Interviewer: The target is the bacterial redox-sensing transcriptional repressor Rex: MLVKENKIGIGIITVPAESAQLMADLFVKNGITALWNFAPVRLNVPADVVVQNENLASSLAVLSQRIKQQKEK

The starting minibinder is: SAARSLVKELVKLMRERNVKVLEVSPGYKIVKVSDDMVMEILSDNEVYISHKKLGIEIIIVYEGGGVEYIAERIFELLLDLGMIKIQN

Backbone model:
Amino acid sequence: MLVKENKIGIGIITVPAESAQLMADLFVKNGITALWNFAPVRLNVPADVVVQNENLASSLAVLSQRIKQQKEK
Amino acid sequence: SAARSLVKELVKLMRERNVKVLEVSPGYKIVKVSDDMVMEILSDNEVYISHKKLGIEIIIVYEGGGVEYIAERIFELLLDLGMIKIQN
Repeated sequence: MLVKENKIGIGIITVPAESAQLMADLFVKNGITALWNFAPVRLNVPADVVVQNENLASSLAVLSQRIKQQKEK
Repeated sequence: SAARSLVKELVKLMRERNVKVLEVSPGYKIVKVSDDMVMEILSDNEVYISHKKLGIEIIIVYEGGGVEYIAERIFELLLDLGMIKIQN
């Protein structure tokens, strides 16, 4: 499945954590530039790909890390 | 299939929330929401949604679990993007 040029392509990932990065990589390879991630993992994607994360468990871990980074400023 | 369950729930939400759905094919394989918008089941766990006027394509990989929650979140996205309209 390929996203046609001049269209907005959105990939929604609800697969388990162990498969999420592979699915994200496949979406990006097929031209998708926006991802909505429901899996409890952080995705590694190119800088021009927008990711919205919706999992609470990973959000707590990310929030704790960001608080620590803010204190070090 | 997981894809069928997701599309069925989306159609249910659309009907409950007064979003018109023009046509539903057997097994929810193709759902014509409007003249510009179609939802298609591509496999047991893949759903494709397109809106030709807005130029938006959405690919959902859904393997089951939490169908009501996932469908609700997708329904909200469809509203926010302007792909569906609540009538009245």

Designer: Every structure and outcome here is computed, with no binding measured.

Interviewer: What does Ile58Met + Ile59Val + Arg73Pro do to the binder?

Designer: It is predicted to weaken binding. Originally, the binder's strand residues Ile58 and Ile59 meet Rex's Ile10 and Ile12, while Arg73, on its second helix, lies against Rex's Trp36 and Phe38 and forms a salt bridge with Glu54. The variant cannot be placed reliably. Proline removes that charge and may distort the helix, but its effect is not isolated.

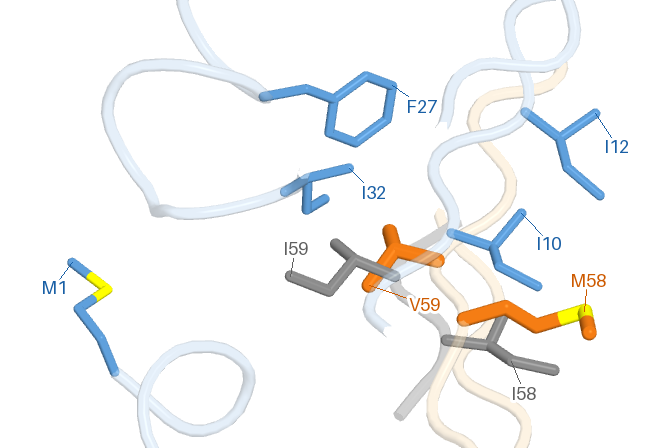
Ile59Val and Ile58Met, with old side chains gray and new ones orange, near Rex's Ile10, Ile12 and Phe27 in blue. Only one of the repeated predictions is pictured each time, with dashes for its possible hydrogen bonds; the description keeps to bonds found in a majority of the models.

Interviewer: How about Ile56Ala + Glu57Leu?

Designer: The predicted effect is negative. The binder's Ile56 rests on Rex's Ile8, and Glu57 pairs with Rex's Lys7 while hydrogen bonding to the target's backbone. No dependable pose emerges afterwards, perhaps because alanine covers less hydrophobic surface and leucine cannot form a salt bridge.

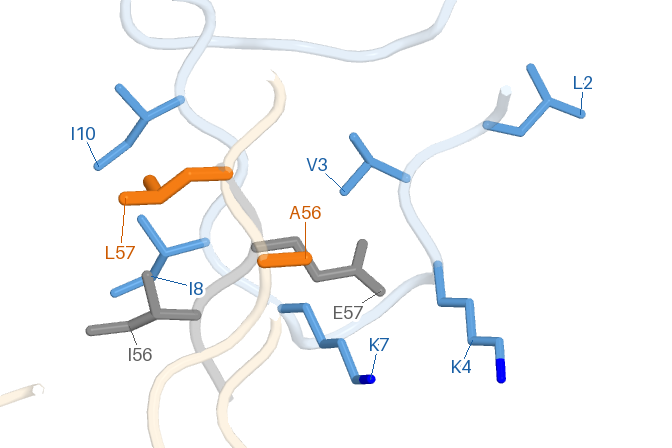
Glu57Leu and Ile56Ala laid onto the earlier pose, near Rex's Lys7 and Ile8.

Interviewer: And Ile59Asp + Ile60Met + Val61Met?

Designer: Predicted binding is about unchanged, so the start remains the baseline. Binder positions 59 and 61 keep their backbone hydrogen bonds to Rex's Ile10, Ile12 and Thr14, and Met60 still covers Ile12. Met61 trades Rex's Val15 for Phe27. Strands pair through their backbones, which may explain the tolerance.

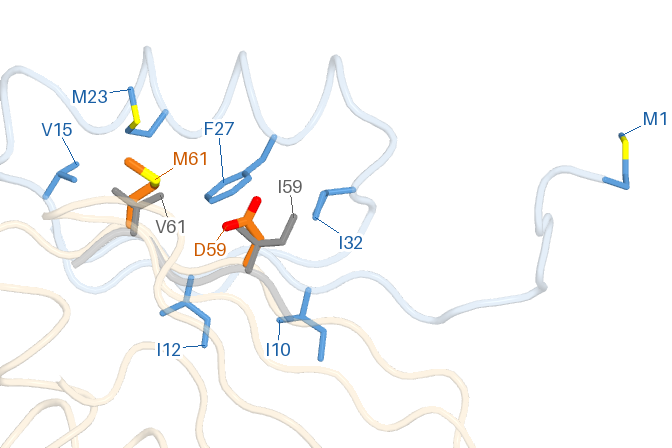
Val61Met and Ile59Asp near Rex's Val15, Met23 and Phe27.

Interviewer: What comes of Tyr62His + Ile70Trp + Arg73Leu?

Designer: This is expected to be a weaker binder. In the baseline, Tyr62 and Ile70 touch Rex's Thr14, and Ile70 and Arg73 meet its Phe38. The new arrangement is uncertain. Tryptophan may crowd the helix face, and leucine gives up the charge that pairs with Rex's Glu54.

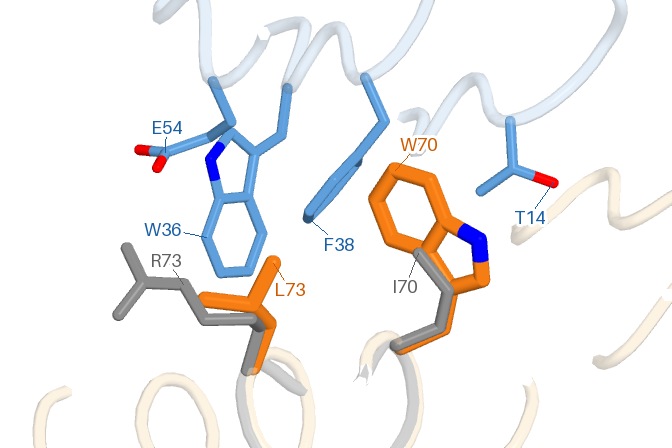
Arg73Leu and Ile70Trp laid onto the earlier pose, near Rex's Thr14, Trp36, Phe38 and Glu54.

Interviewer: What about Tyr62Ala + Leu77Phe?

Designer: The pair is predicted to strengthen binding and becomes the baseline. Where Leu77 meets only Rex's Trp36, Phe77 also reaches Ile10. Ala62 nearly lets go of Rex's Thr14, while the binder's Glu63 gains contact with Rex's Pro16. The aromatic ring plausibly fills the hydrophobic patch better, though either swap could be responsible.

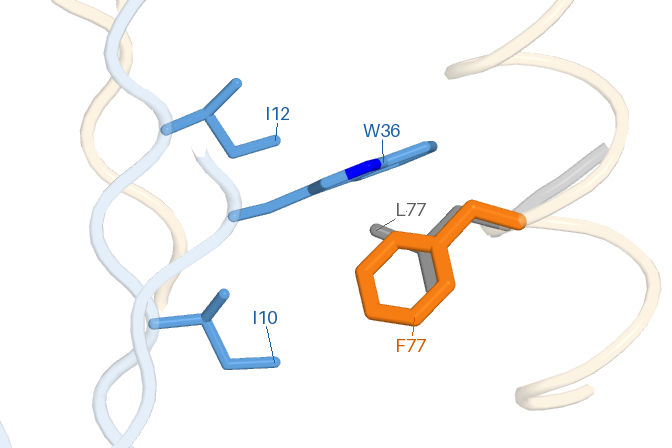
Leu77Phe beside Rex's Ile10, Ile12 and Trp36.

Interviewer: How does Val61Ile + Glu63Gln + Phe77Trp fare?

Designer: Its predicted effect is negative. Ile61 loses valine's hydrogen bonds to Rex's Thr14 and its contact with Val15 and Met23. Gln63 leaves Rex's Pro16, and the binder's Ile56 slips off Rex's Ile8. Trp77 keeps the same partners, so I suspect a poorly seated strand.

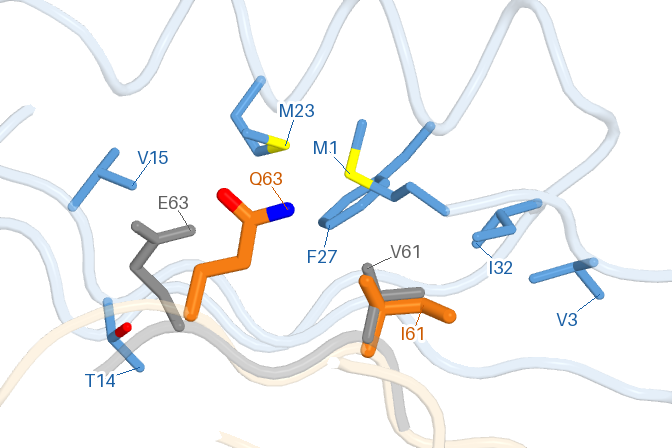
Val61Ile and Glu63Gln near Rex's Thr14, Val15 and Phe27, with the old binder laid onto the new pose.

Interviewer: And Ser5Ala + Ile59Thr + Ala62Tyr?

Designer: Binding is predicted to weaken. Binder position 5 has no lasting target contact, Thr59 keeps isoleucine's partners, and Tyr62 returns to Rex's Thr14. However, the binder's Ile74 loses Rex's Ile12, which may mean the helix sits less snugly.

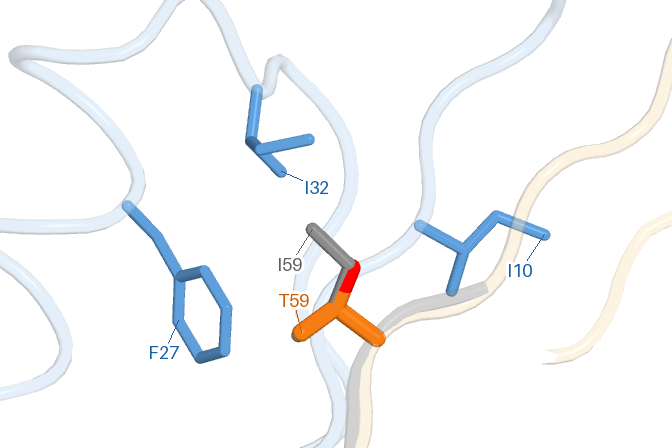
Ile59Thr near Rex's Ile10, Phe27 and Ile32.

Interviewer: What happens with Glu57Leu + Val61Leu + Leu81Ile?

Designer: A much weaker binder is expected. In the baseline, Glu57 lies against Rex's Lys7, Val61 nestles among its Val15, Met23 and Phe27, and Leu81 grazes its Ile10. The variant has no trustworthy placement, so a lost charge or an awkward fit at 61 is only a guess.

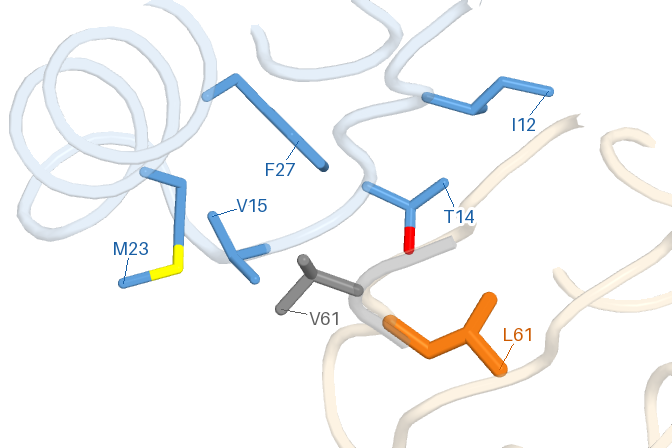
Val61Leu near Rex's Val15, Met23 and Phe27.

Interviewer: What does the round with Lys29Arg + Glu63Asp show?

Designer: The predicted effect is roughly neutral, and neither swap is kept. Binder loop position 29 makes no steady contact either way. Asp63 drops a backbone hydrogen bond to Rex's Thr14 but still meets Val15 and Pro16, so the shorter acid seems adequate.

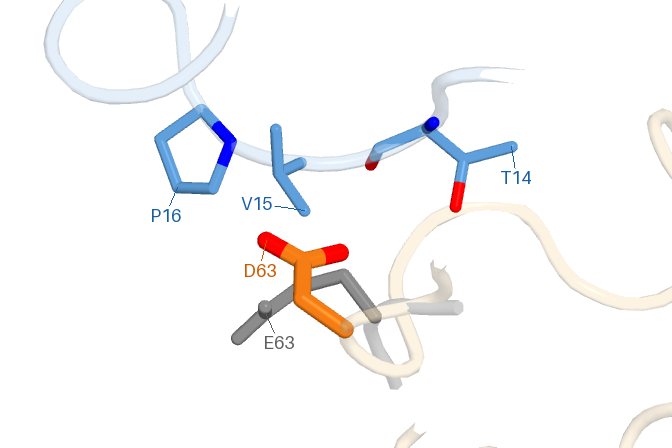
Glu63Asp beside Rex's Thr14, Val15 and Pro16.

Interviewer: How about Asp36Asn + Ile59Val + Ile70Pro?

Designer: These are predicted to strengthen binding greatly, and all enter the baseline. Val59 keeps the backbone bonds and the contact with Rex's Phe27. Pro70 meets Rex's Thr14 and Phe38 just as isoleucine does, and binder position 36 has no steady partner. The contacts don't explain the gain. Proline is generally easier to accommodate near a helix's start, which may distinguish position 70 from 73.

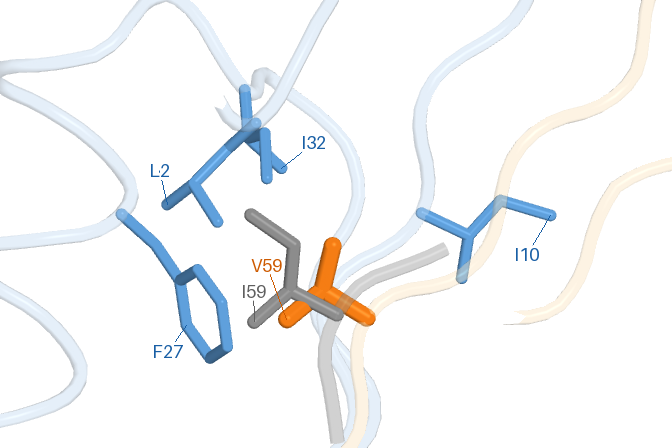
Ile59Val near Rex's Ile10, Phe27 and Ile32.

Interviewer: And Leu6Ile + Val24Ile + Leu81Ile?

Designer: The predicted effect is positive, making this the baseline. Ile6 now brushes Rex's Thr14, Ile81 loses a faint touch on Rex's Ile10, and binder position 24 still has no stable target contact. The benefit might come from packing within the binder.

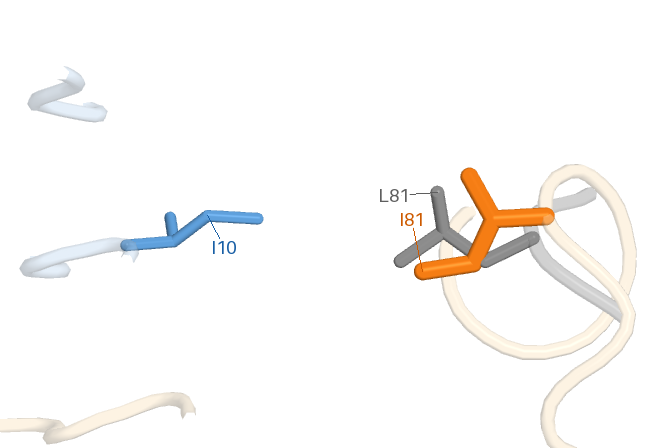
Leu81Ile shown with Rex's Ile10.

Interviewer: What follows from Glu63Asp + Tyr69Ala + Ile74Tyr?

Designer: They are predicted to weaken binding sharply. Ala69 loses tyrosine's hydrogen bond to Rex's Glu54, and Asp63 loses Rex's Val15. Tyr74 still touches Rex's Ile12, but the binder's Pro70 and Arg73 both leave Rex's Phe38. Since Glu63Asp appears tolerated earlier, the helix swaps are the likelier cause.

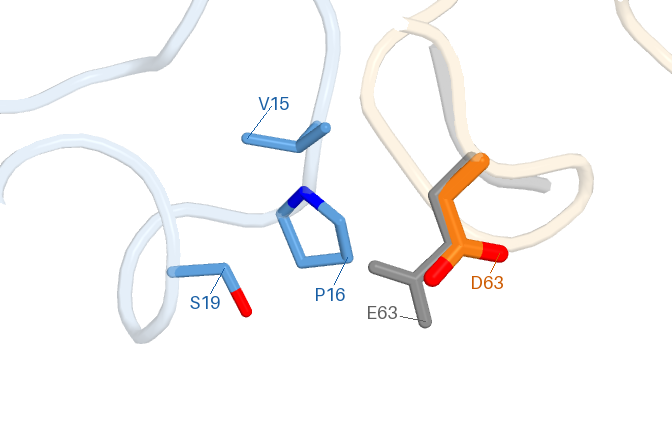
Glu63Asp near Rex's Val15, Pro16 and Ser19.

Interviewer: What about Ile60Leu + Val61Ala?

Designer: The predicted effect is strongly negative. Leu60 stays on Rex's Ile12. Ala61 keeps its backbone bonds but no longer reaches Rex's Ile13 or Val15, and the binder's Tyr69 parts from Rex's Glu54. Alanine may underfill the pocket, though leucine's different shape could contribute.

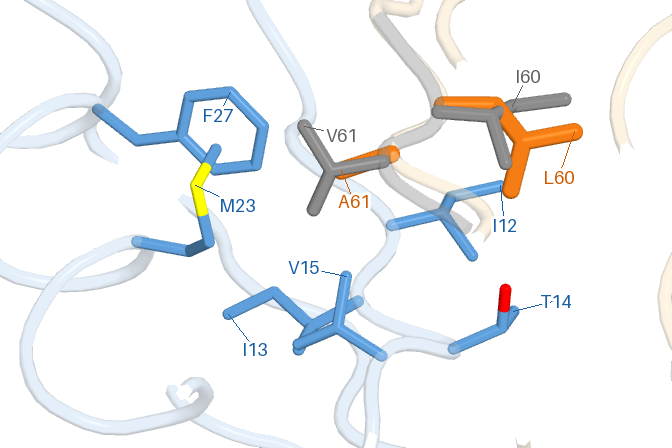
Val61Ala and Ile60Leu near Rex's Ile12, Ile13, Val15 and Met23.

Interviewer: And Gly55Ala + Val61Thr + Arg73Phe?

Designer: That is expected to be a far weaker binder. Ala55 adds contact with Rex's Lys7, but Thr61 loses Rex's Ile13 and Val15 despite a new hydrogen bond to the backbone of Ile12. Phe73 keeps arginine's neighbours without the salt bridge to Rex's Glu54, which the binder's Tyr69 also leaves. Both a hydroxyl in a greasy pocket and a missing charge could be costly.

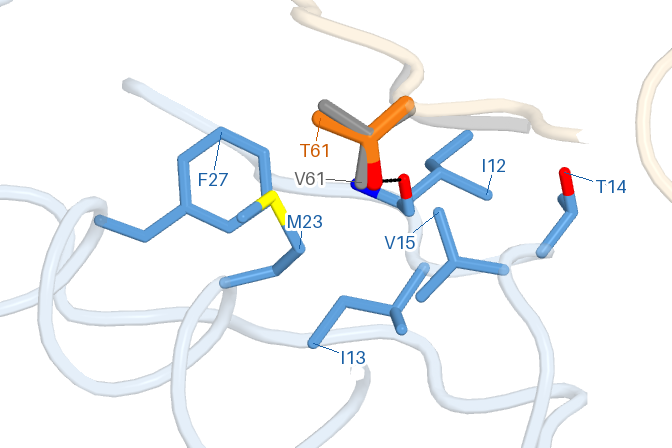
Val61Thr among Rex's Ile12, Ile13, Val15, Met23 and Phe27.

Interviewer: How does Glu57Val + Ala62Phe turn out?

Designer: Binding is predicted to weaken a great deal. Val57 loses the salt bridge to Rex's Lys7, and Phe62, like alanine, only skims Rex's Thr14 and Val15. New contacts appear elsewhere, but the binder's Val61 loses its backbone pairing with Rex's Ile12 and Thr14, suggesting that end of the strand loosens.

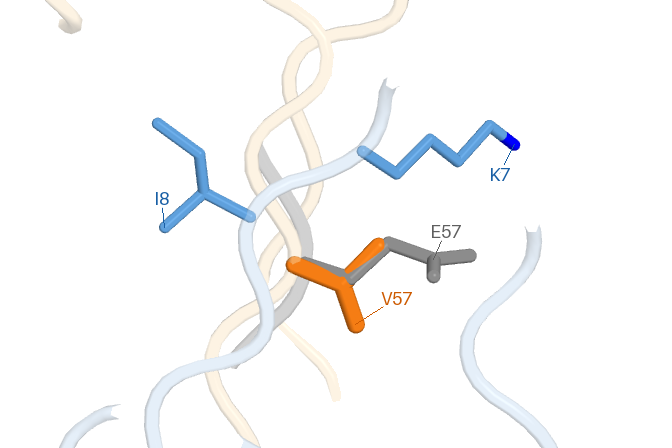
Glu57Val beside Rex's Lys7 and Ile8.

Interviewer: What does Ile56Gln + Glu57Asp + Ile60Ala do?

Designer: It has a large negative predicted effect. The baseline's Ile56 and Ile60 cover Rex's Ile8 and Ile12, and its Glu57 pairs with Rex's Lys7. The variant finds no convincing pose, possibly because it strips hydrophobic cover while shortening the acid's reach.

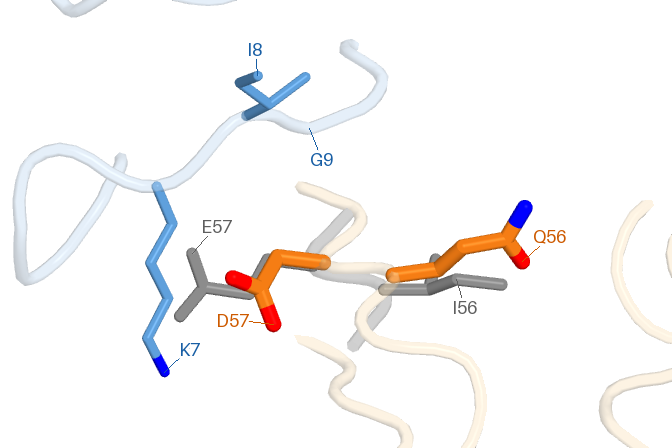
Glu57Asp and Ile56Gln near Rex's Lys7, Ile8 and Gly9.

Interviewer: Which design is best overall?

Designer: The one carrying Leu6Ile + Val24Ile + Asp36Asn + Ile59Val + Tyr62Ala + Ile70Pro + Leu77Phe + Leu81Ile. It is expected to be a far stronger binder than the start, with a confidently modelled interface.

Its sequence is: SAARSIVKELVKLMRERNVKVLEISPGYKIVKVSDNMVMEILSDNEVYISHKKLGIEIVIVAEGGGVEYPAERIFEFLLDIGMIKIQN

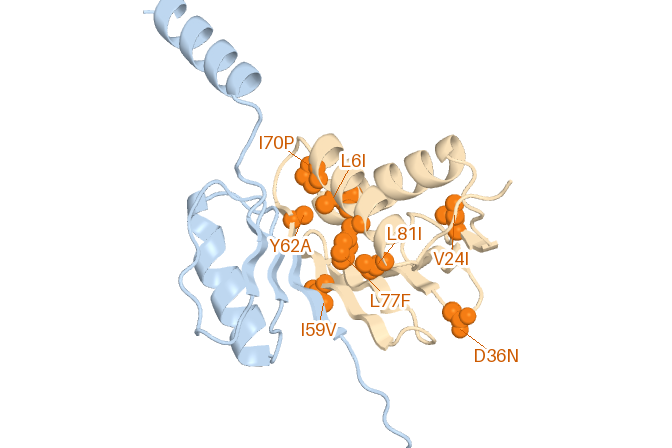
The final complex, with Rex pale blue, the binder pale orange and side chains that differ from the start as orange spheres.

Interviewer: So what does Rex want from a binder?

Designer: The predictions favor a strand, binder positions 55 to 61, whose backbone pairs with Rex from Ile8 to Thr14. Isoleucines at 56, 58 and 60 cover Rex's own isoleucines, Glu57 meets Rex's Lys7, and valines at 59 and 61 face its Phe27. Position 61 looks selective: of its replacements, only methionine appears in a design that holds level.

On the binder's helix, they favor Tyr69 and Arg73 against Rex's Phe38 and Glu54, compact Pro70, aliphatic Ile74, and Phe77 spanning Rex's Ile10 and Trp36. They disfavor designs that replace the binder's Glu57 or Arg73, shrink Val61 or make it polar, or add large rings at 62, 70 or 74. Because the swaps come in groups, each of these preferences remains an inference.